# A nanobody against a dinitrogenase iron-molybdenum cofactor protein

The target was a dinitrogenase iron-molybdenum cofactor protein from Eubacteriales.

Target sequence: MKIAVTYENEQIFQHFGHCEAFKVYEVENSKVLSSQVVGTGGSGHEALAVFLKNLGVETLICGGIGGGARTALAQAGIELYPGASGNADEAVDALLKGNLAYDPDTMCNHHHEGGEHSCHGHGGSCSH

Starting nanobody, numbered sequentially along the chain: QVQLVESGGGLVQPGGSLRLSCAASGFPVSKALMTWVRQAPGKGPEWIADIILRLTTYRDDSTKGRFTISRDNAKNTLYLQMTSLKPEDTALYYCTARMRRPSLGPEPVEYRGPGTQVTVSS

A model of the two together, with the target as the first chain:
């Protein structure tokens, strides 16, 4: 199976809609067989969800994420682990051991976004 | 409140089959590392198999090929299908769940059920 992490400089990238790369892990028998960093070539939650689906990604680890992105990933059949931070490789290892620190209720922080480079405005609702 | 309740154990003849269930509440089984463990009197615990995501791992060579782990996410239930049972399979069988609960602190939490007894005897 394939697991992706929103990725920048060995770390989990914190703003899904502005993610420029994913680290994609091939996993079998609860072991990482290989990994590679793949550039997105674009932005926006629908384009990124389609990008991940076309790569055959089944599970995504990310940081902050908005409601629109959650919907797009659900429609793509991608299981989401949001609200994670820190080293990407360590996060994947922790996920496979049931030890990943993540927050299923994480919402994009609108005050941090600084406009277009954050969880973008129309998908950043704080709905529970 | 997290709860795990096993059922389906009992007395069975050698060569028989049983299906154990572990009904979970308070969390989705799809989001946890779910494990079947057995423990016979006077022995340490034996980890049979676990499931996380779509990945299954069998940990015990003596049950491999005879026991199958599965889960039904809609019923929030973990299963162990046992076939070709042997007297050596006599043990208490219990499930465990490992997951992160931010409200309980920074560390992962592990839950276990009370178990269901399986006795394989002529």
């Amino acid at each position: 199976m394939k697991i992706a992490v929103t990725y920048e400089n060995e770390q989990i990238f914190q703003h899904f809609g502005h993610c420029e790369a994913f680290k994609v892990y091939e996993v079998e028998n609860s072991k990482v067989l290989s990994s590679q960093v793949v550039g997105t070539g674009g932005s926006g939650h629908e384009a990124l969800a389609v990008f991940l689906k076309n790569l055959g990604v089944e599970t995504l680890i990310c940081g902050g994420i908005g409601g629109g992105a959650r919907t797009a990933l659900a429609q793509a059949g991608i299981e989401l682990y949001p609200g994670a931070s820190g080293n990407a490789d360590e996060a994947v290892d922790a996920l496979l051991k049931g030890n990943l620190a993540y927050d299923p209720d994480t919402m994009c922080n609108h005050h941090h976004e600084g406009g277009e480079h954050s969880c973008h405005g129309h998908g950043g609702s704080c709905s529970h | 409140q997290v709860q795990l309740v096993e059922s389906g154990g009992g007395l069975v003849q050698p060569g028989g089959s049983l299906r154990l269930s572990c009904a979970a509440s308070g969390f989705p089984v799809s989001k946890a590392l779910m494990t079947w463990v057995r423990q016979a009197p006077g022995k340490g615990p034996e980890w049979i198999a676990d499931i996380i995501l779509r990945l299954t791992t069998y940990r015990d060579d003596s049950t491999k090929g005879r026991f199958t782990i599965s889960r039904d996410n809609a019923k929030n239930t973990l299963y162990l299908q046992m076939t070709s049972l042997k007297p050596e399979d006599t043990a208490l069988y219990y499930c465990t769940a490992r997951m992160r609960r931010p409200s309980l602190g920074p560390e992962p939490v592990e839950y276990r059920g009370p178990g269901t007894q399986v006795t394989v005897s002529s």

All structures and outcomes described here were predicted computationally, and none was verified by experiment.

## The binder's CDR1 and CDR2 loops

Round 1 made K31Y+L53R, placing an aromatic ring in CDR1 and a positive charge in CDR2. The starting design had no reliable placement on the target, so the partners of its residues were unknown. The modeled complex suggested that the pair loosened binding. The variant could not be placed either, and the start remained the current lead.

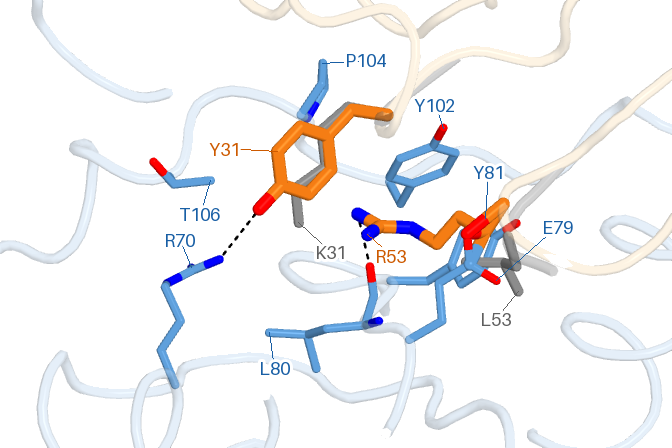
K31Y+L53R near target Glu79, Tyr81 and Tyr102, with the old binder laid onto the new pose, old side chains in gray, new ones in orange and target residues in blue. Dashes in these pictures mark polar contacts in a single prediction; only those that persist from model to model count as bonds in the text.

Round 2 exchanged the small, polar Ser30 of CDR1 for a long cation. The sequence containing S30R was predicted to bind more loosely than the current lead. No trustworthy contacts emerged to explain why.

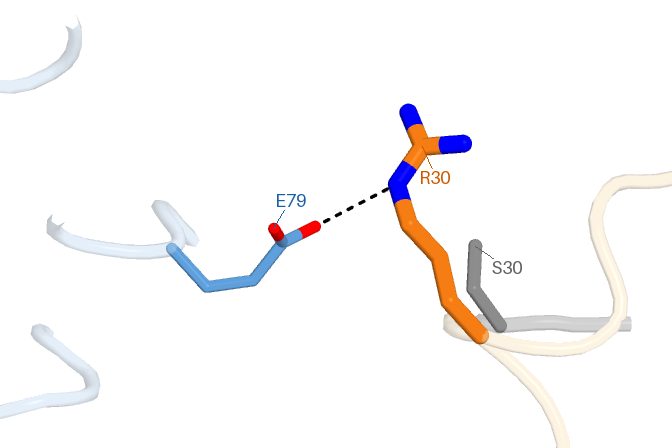
S30R beside target Glu79.

Round 3 combined two CDR1 replacements, K31Y+L33S, removing a charge and a hydrophobic side chain while adding a ring. The variant showed poorer predicted binding and no settled orientation. Tyr31 had now appeared in two weaker designs, but never alone, so its own effect was uncertain.

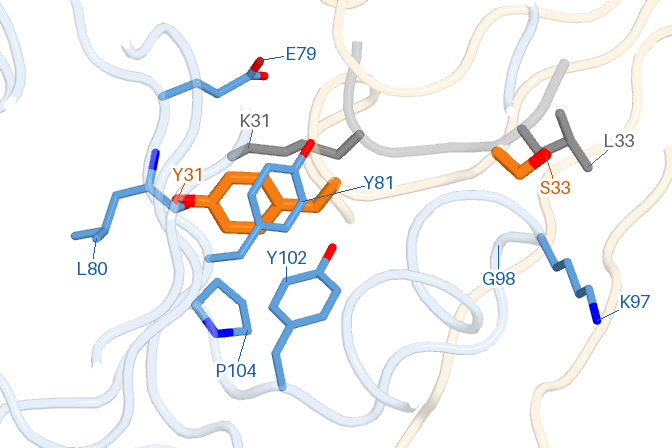
K31Y+L33S with target Glu79, Tyr81, Lys97 and Tyr102.

Round 4 removed the side chain of Thr57 in CDR2. Swapping in T57G was expected to leave the nanobody a weaker binder. Glycine can make a loop more flexible, but without a dependable pose that explanation was conjecture.

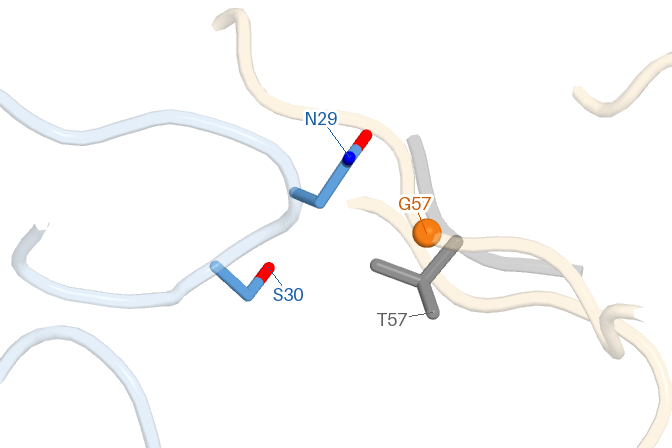
T57G near target Asn29 and Ser30.

Round 5 put an acid in place of the hydrophobic Ile52 of CDR2. In the prediction, the I52D variant engaged the target less strongly than the current lead did. Its placement stayed unresolved, though the loss of nonpolar surface was one possible cause.

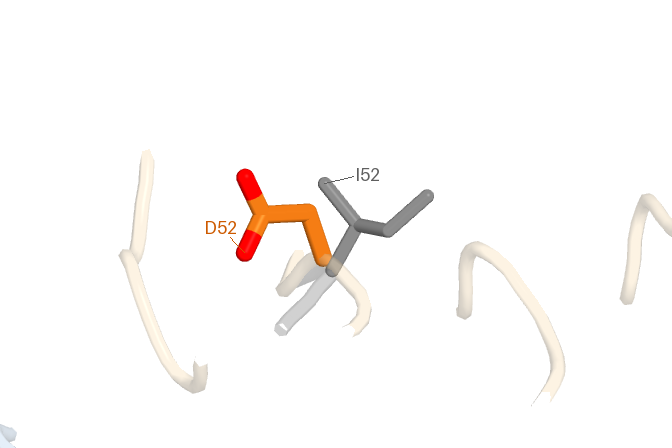
I52D, with the old binder laid onto the new pose and no target residue close enough to draw.

Round 6 returned to binder Thr57 with T57K, adding length and positive charge. The model suggested that this loosened binding, and it offered no credible partner for the lysine.

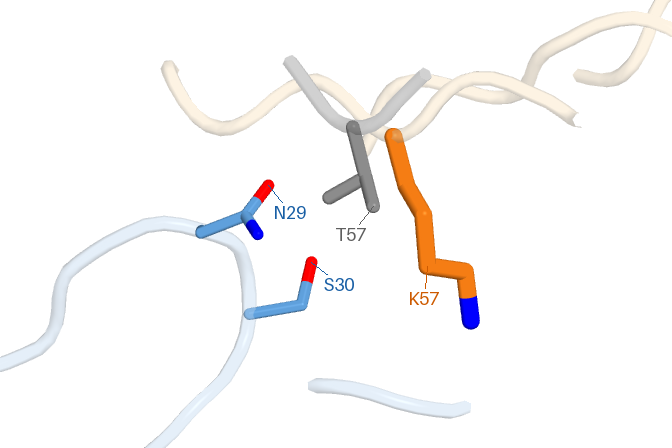
T57K near target Asn29 and Ser30.

Round 7 tried arginine at the same position. The sequence containing T57R was computed to bind more loosely, again with no defined pose. Since glycine and both long cations fell short, the compact, branched threonine may simply have suited the loop better.

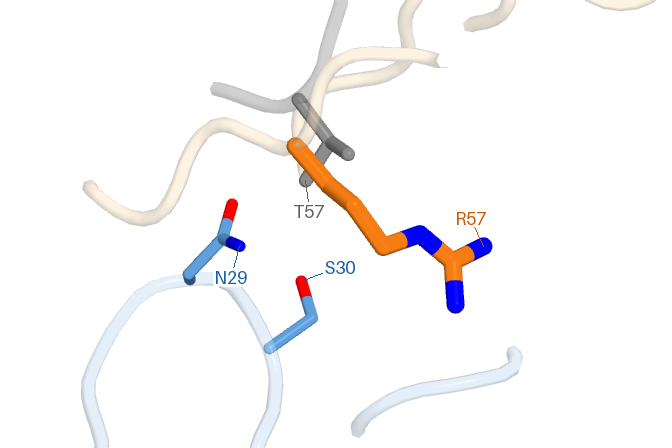
T57R near target Asn29 and Ser30.

## Basic residues across the binder's loops

Round 8 replaced Arg98 and Arg100 of CDR3 with uncharged, bulky residues. The R98I+R100Y variant showed poorer predicted binding. Its position on the target was uncertain, and the two effects could not be separated.

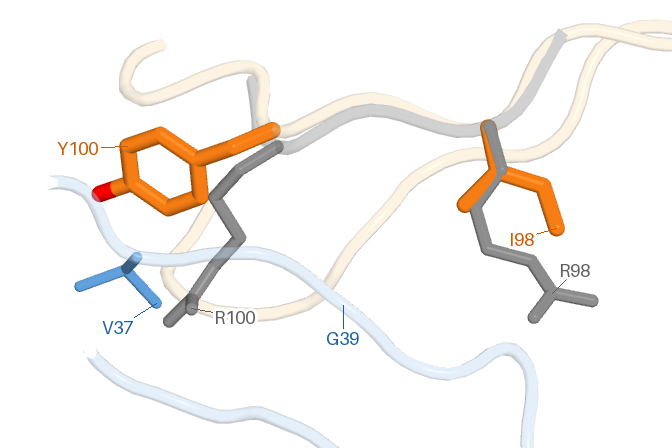
R98I+R100Y near target Val37 and Gly39, with the old binder laid onto the new pose.

Round 9 also removed two positive charges, Arg54 in CDR2 and Arg100 in CDR3. Swapping in R54L+R100T was predicted to give a weaker binder. No reliable contacts accounted for this, and the starting design was still the current lead.

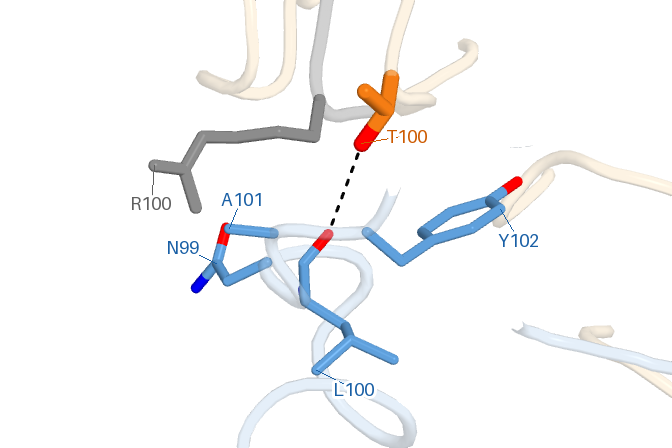
R100T with target Asn99, Leu100, Ala101 and Tyr102.

Round 10 made K31R+R101I, keeping a cation in CDR1 and trading one in CDR3 for a branched hydrocarbon. Neither old residue had a known partner. The variant was predicted to engage the target more strongly than the current lead did, and both replacements were carried forward.

The complex now had a defined pose. Binder Arg31 lay against target Glu79 and Tyr81, formed a salt bridge with Glu79 and hydrogen-bonded to the backbone of Leu80. Binder Ile101 made no consistent contact. The visible bonds did not establish Arg31 as the cause, because removing a charge from the arginine-rich CDR3 could also have helped by changing the loop's shape or electrostatics.

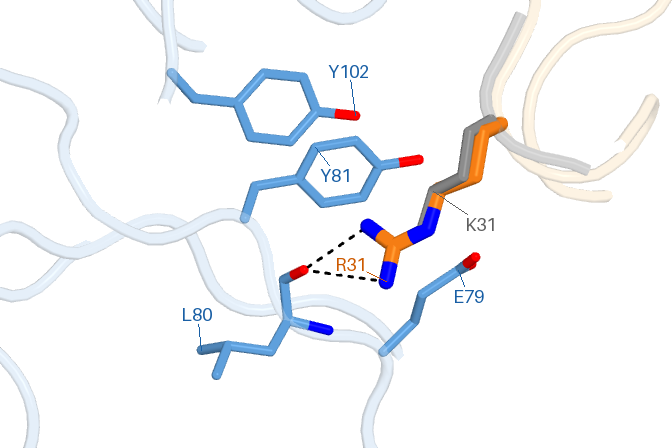
K31R with target Glu79, Leu80, Tyr81 and Tyr102.

## The surface around target Leu95, Leu96 and Gly98

Round 11 made I52L+L53F in CDR2. Binder Ile52 had rested on target Leu96, in a helix, while Leu53 sat among target Met1, Tyr81 and Leu95. The modeled complex suggested that the pair loosened binding greatly, and the defined pose was lost. Both new residues were hydrophobic, so this patch probably depended on shape as well as nonpolar character. The altered branching, the larger ring or both could have spoiled the fit.

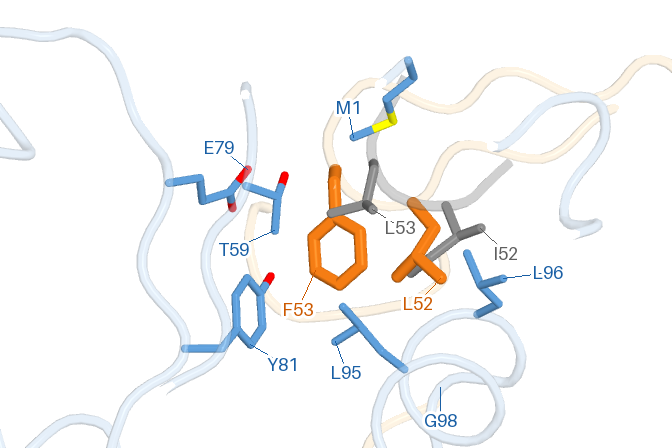
I52L+L53F with target Met1, Tyr81, Leu95 and Leu96.

Round 12 removed the side chain of binder Arg98, which had lain against Gly98 in a target loop. The sequence containing R98G was predicted to bind more loosely. The new glycine only grazed that target residue. Binder Arg100 also lost its packing and hydrogen bond with target Tyr102 and leaned on Asn99 instead, suggesting that Arg98 helped to position the neighboring stretch of CDR3.

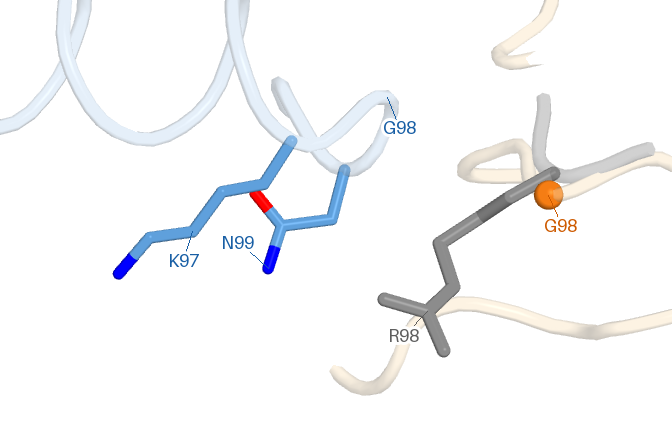
R98G with target Lys97, Gly98 and Asn99.

## The target strand from Glu79 to Tyr81

Round 13 removed the hydroxyl of binder Ser30, which had only brushed target Glu79 and Tyr81. The S30A variant showed essentially unchanged predicted binding. Alanine made the same glancing contacts, consistent with a position that contributed little in this pose. The current lead kept its serine.

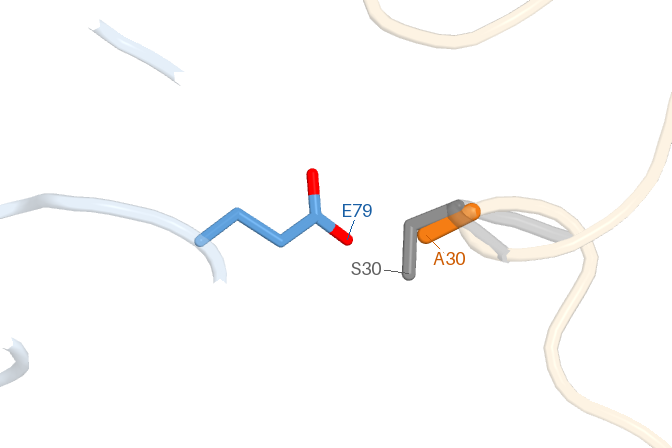
S30A beside target Glu79.

Round 14 made R31G+R100G. Binder Arg31 had held the strand at target Glu79, Leu80 and Tyr81, while Arg100 had packed against target Tyr102 and bonded to its backbone. Swapping in the glycines was expected to leave a far weaker binder. No dependable pose survived, plausibly because two separate attachments were removed and both loops became more flexible.

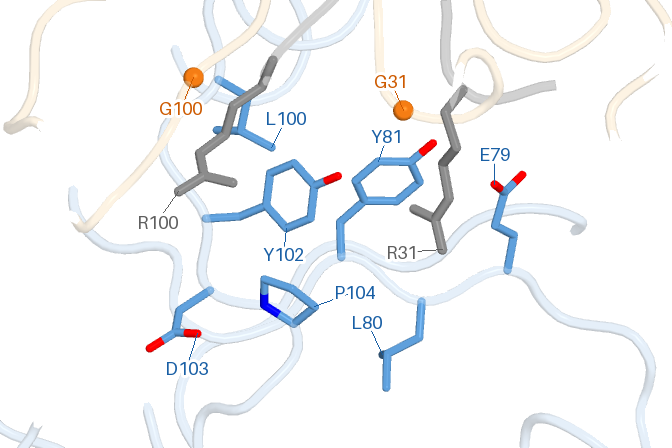
R31G+R100G with target Glu79, Leu80, Tyr81 and Tyr102.

Round 15 replaced the same two arginines through R31Q+R100G, this time leaving a polar side chain in CDR1. As modeled, the variant engaged the target far less strongly than the current lead did, and its placement was again uncertain. Glutamine can donate hydrogen bonds but cannot form a salt bridge with target Glu79. The missing charge may have mattered, although the shared R100G could also have explained both rounds.

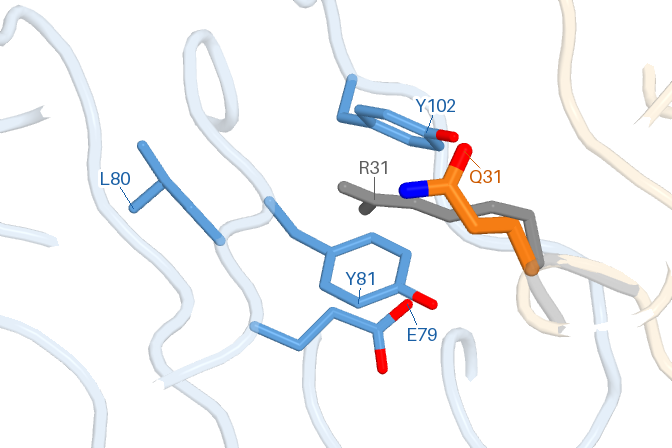
R31Q with target Glu79, Leu80, Tyr81 and Tyr102.

Round 16 made L53N, changing only the binder leucine that nestled among target Met1, Tyr81 and Leu95. The model suggested that this loosened binding greatly, leaving no settled pose. Asparagine is not much smaller than leucine, but its amide is costly to bury without hydrogen-bond partners. This single replacement gave the clearest sign that the patch favored a nonpolar side chain.

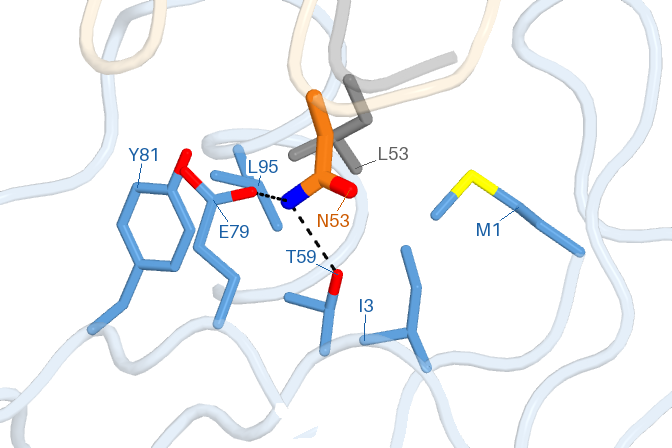
L53N with target Met1, Ile3, Tyr81 and Leu95.

## The target loops at Gly83 and Tyr102

Round 17 made P102K in CDR3, where the proline had rested against target Pro104. The sequence containing P102K was predicted to bind more tightly and became the current lead.

Binder Lys102 packed along target Ala101 and Tyr102, hydrogen-bonded to the backbone of Gly83 and formed a backbone-to-backbone hydrogen bond with Tyr102. Binder Arg100 traded its earlier Tyr102 contacts for packing against target Asn99 and Leu100 and a bond to the Asn99 backbone. Proline restricts the main chain and lacks an amide hydrogen, so replacing it probably let CDR3 pair with the target loop, while the long lysine side chain reached a second loop.

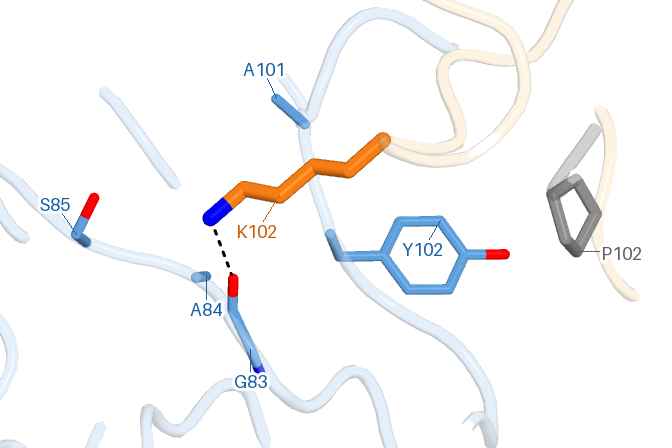
P102K with target Gly83, Ala101 and Tyr102, the old binder laid onto the new pose.

## The salt bridge at target Glu79

Round 18 made R31K, restoring the original CDR1 residue. In the current lead, Arg31 paired with target Glu79, bonded to the Leu80 backbone and lay against Tyr81. The R31K variant showed better predicted binding and was kept.

Lys31 preserved those interactions, adding packing against Glu79 and a hydrogen bond from its own backbone to Tyr81. Binder Ser30 gained a hydrogen bond to target Glu79 and binder Leu53 reached target Thr59, while binder Leu55 lost contact with target Val27. The slimmer lysine may have let CDR1 settle closer to the strand. The result also hinted that R101I had driven the gain in round 10, although it was never tested alone and CDR3 had since changed.

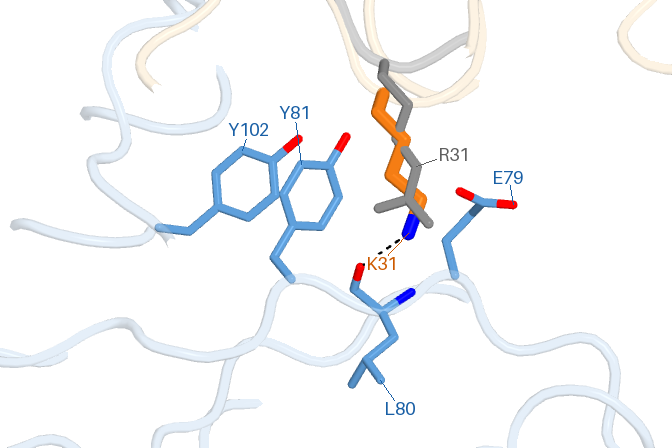
R31K with target Glu79, Leu80, Tyr81 and Tyr102.

## The interface as a whole

The design from round 18 was the best overall. It differed from the start only by R101I+P102K, yet its predicted binding was far better, with moderate confidence in the modeled interface.

Final sequence: QVQLVESGGGLVQPGGSLRLSCAASGFPVSKALMTWVRQAPGKGPEWIADIILRLTTYRDDSTKGRFTISRDNAKNTLYLQMTSLKPEDTALYYCTARMRIKSLGPEPVEYRGPGTQVTVSS

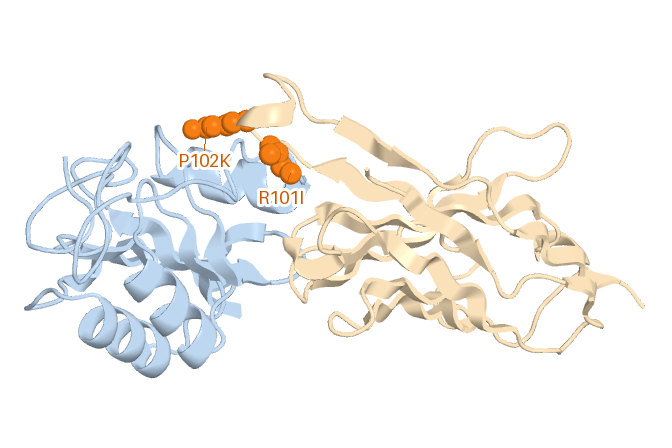
The final complex, with the target in pale blue, the binder in pale orange and side chains that differ from the start as orange spheres.

In CDR1, the predictions favored a cation at position 31 to meet target Glu79, with lysine preferred in the final setting. Beside it they favored a small residue at position 30.

In CDR2, they favored branched hydrocarbons of the existing shapes: Ile52 against target Leu96, and Leu53 among target Met1, Ile3, Thr59, Tyr81 and Leu95. Binder Arg54 formed a salt bridge with target Glu58, and binder Leu55 touched target Met1, though neither was tested alone.

In CDR3, they favored a backbone able to pair with target Tyr102 through binder positions 100 and 102. Arg98 and Arg100 lay along that target loop, the hydrophobic Ile101 ultimately packed against target Tyr102 and Pro104, and Lys102 reached target Gly83.

The predictions disfavored proline at binder position 102, glycine at 98, arginine at 30, and glycine or long cations at 57. The largest predicted losses came from making Leu53 polar, reshaping positions 52 and 53 together, or removing the cations at 31 and 100 together.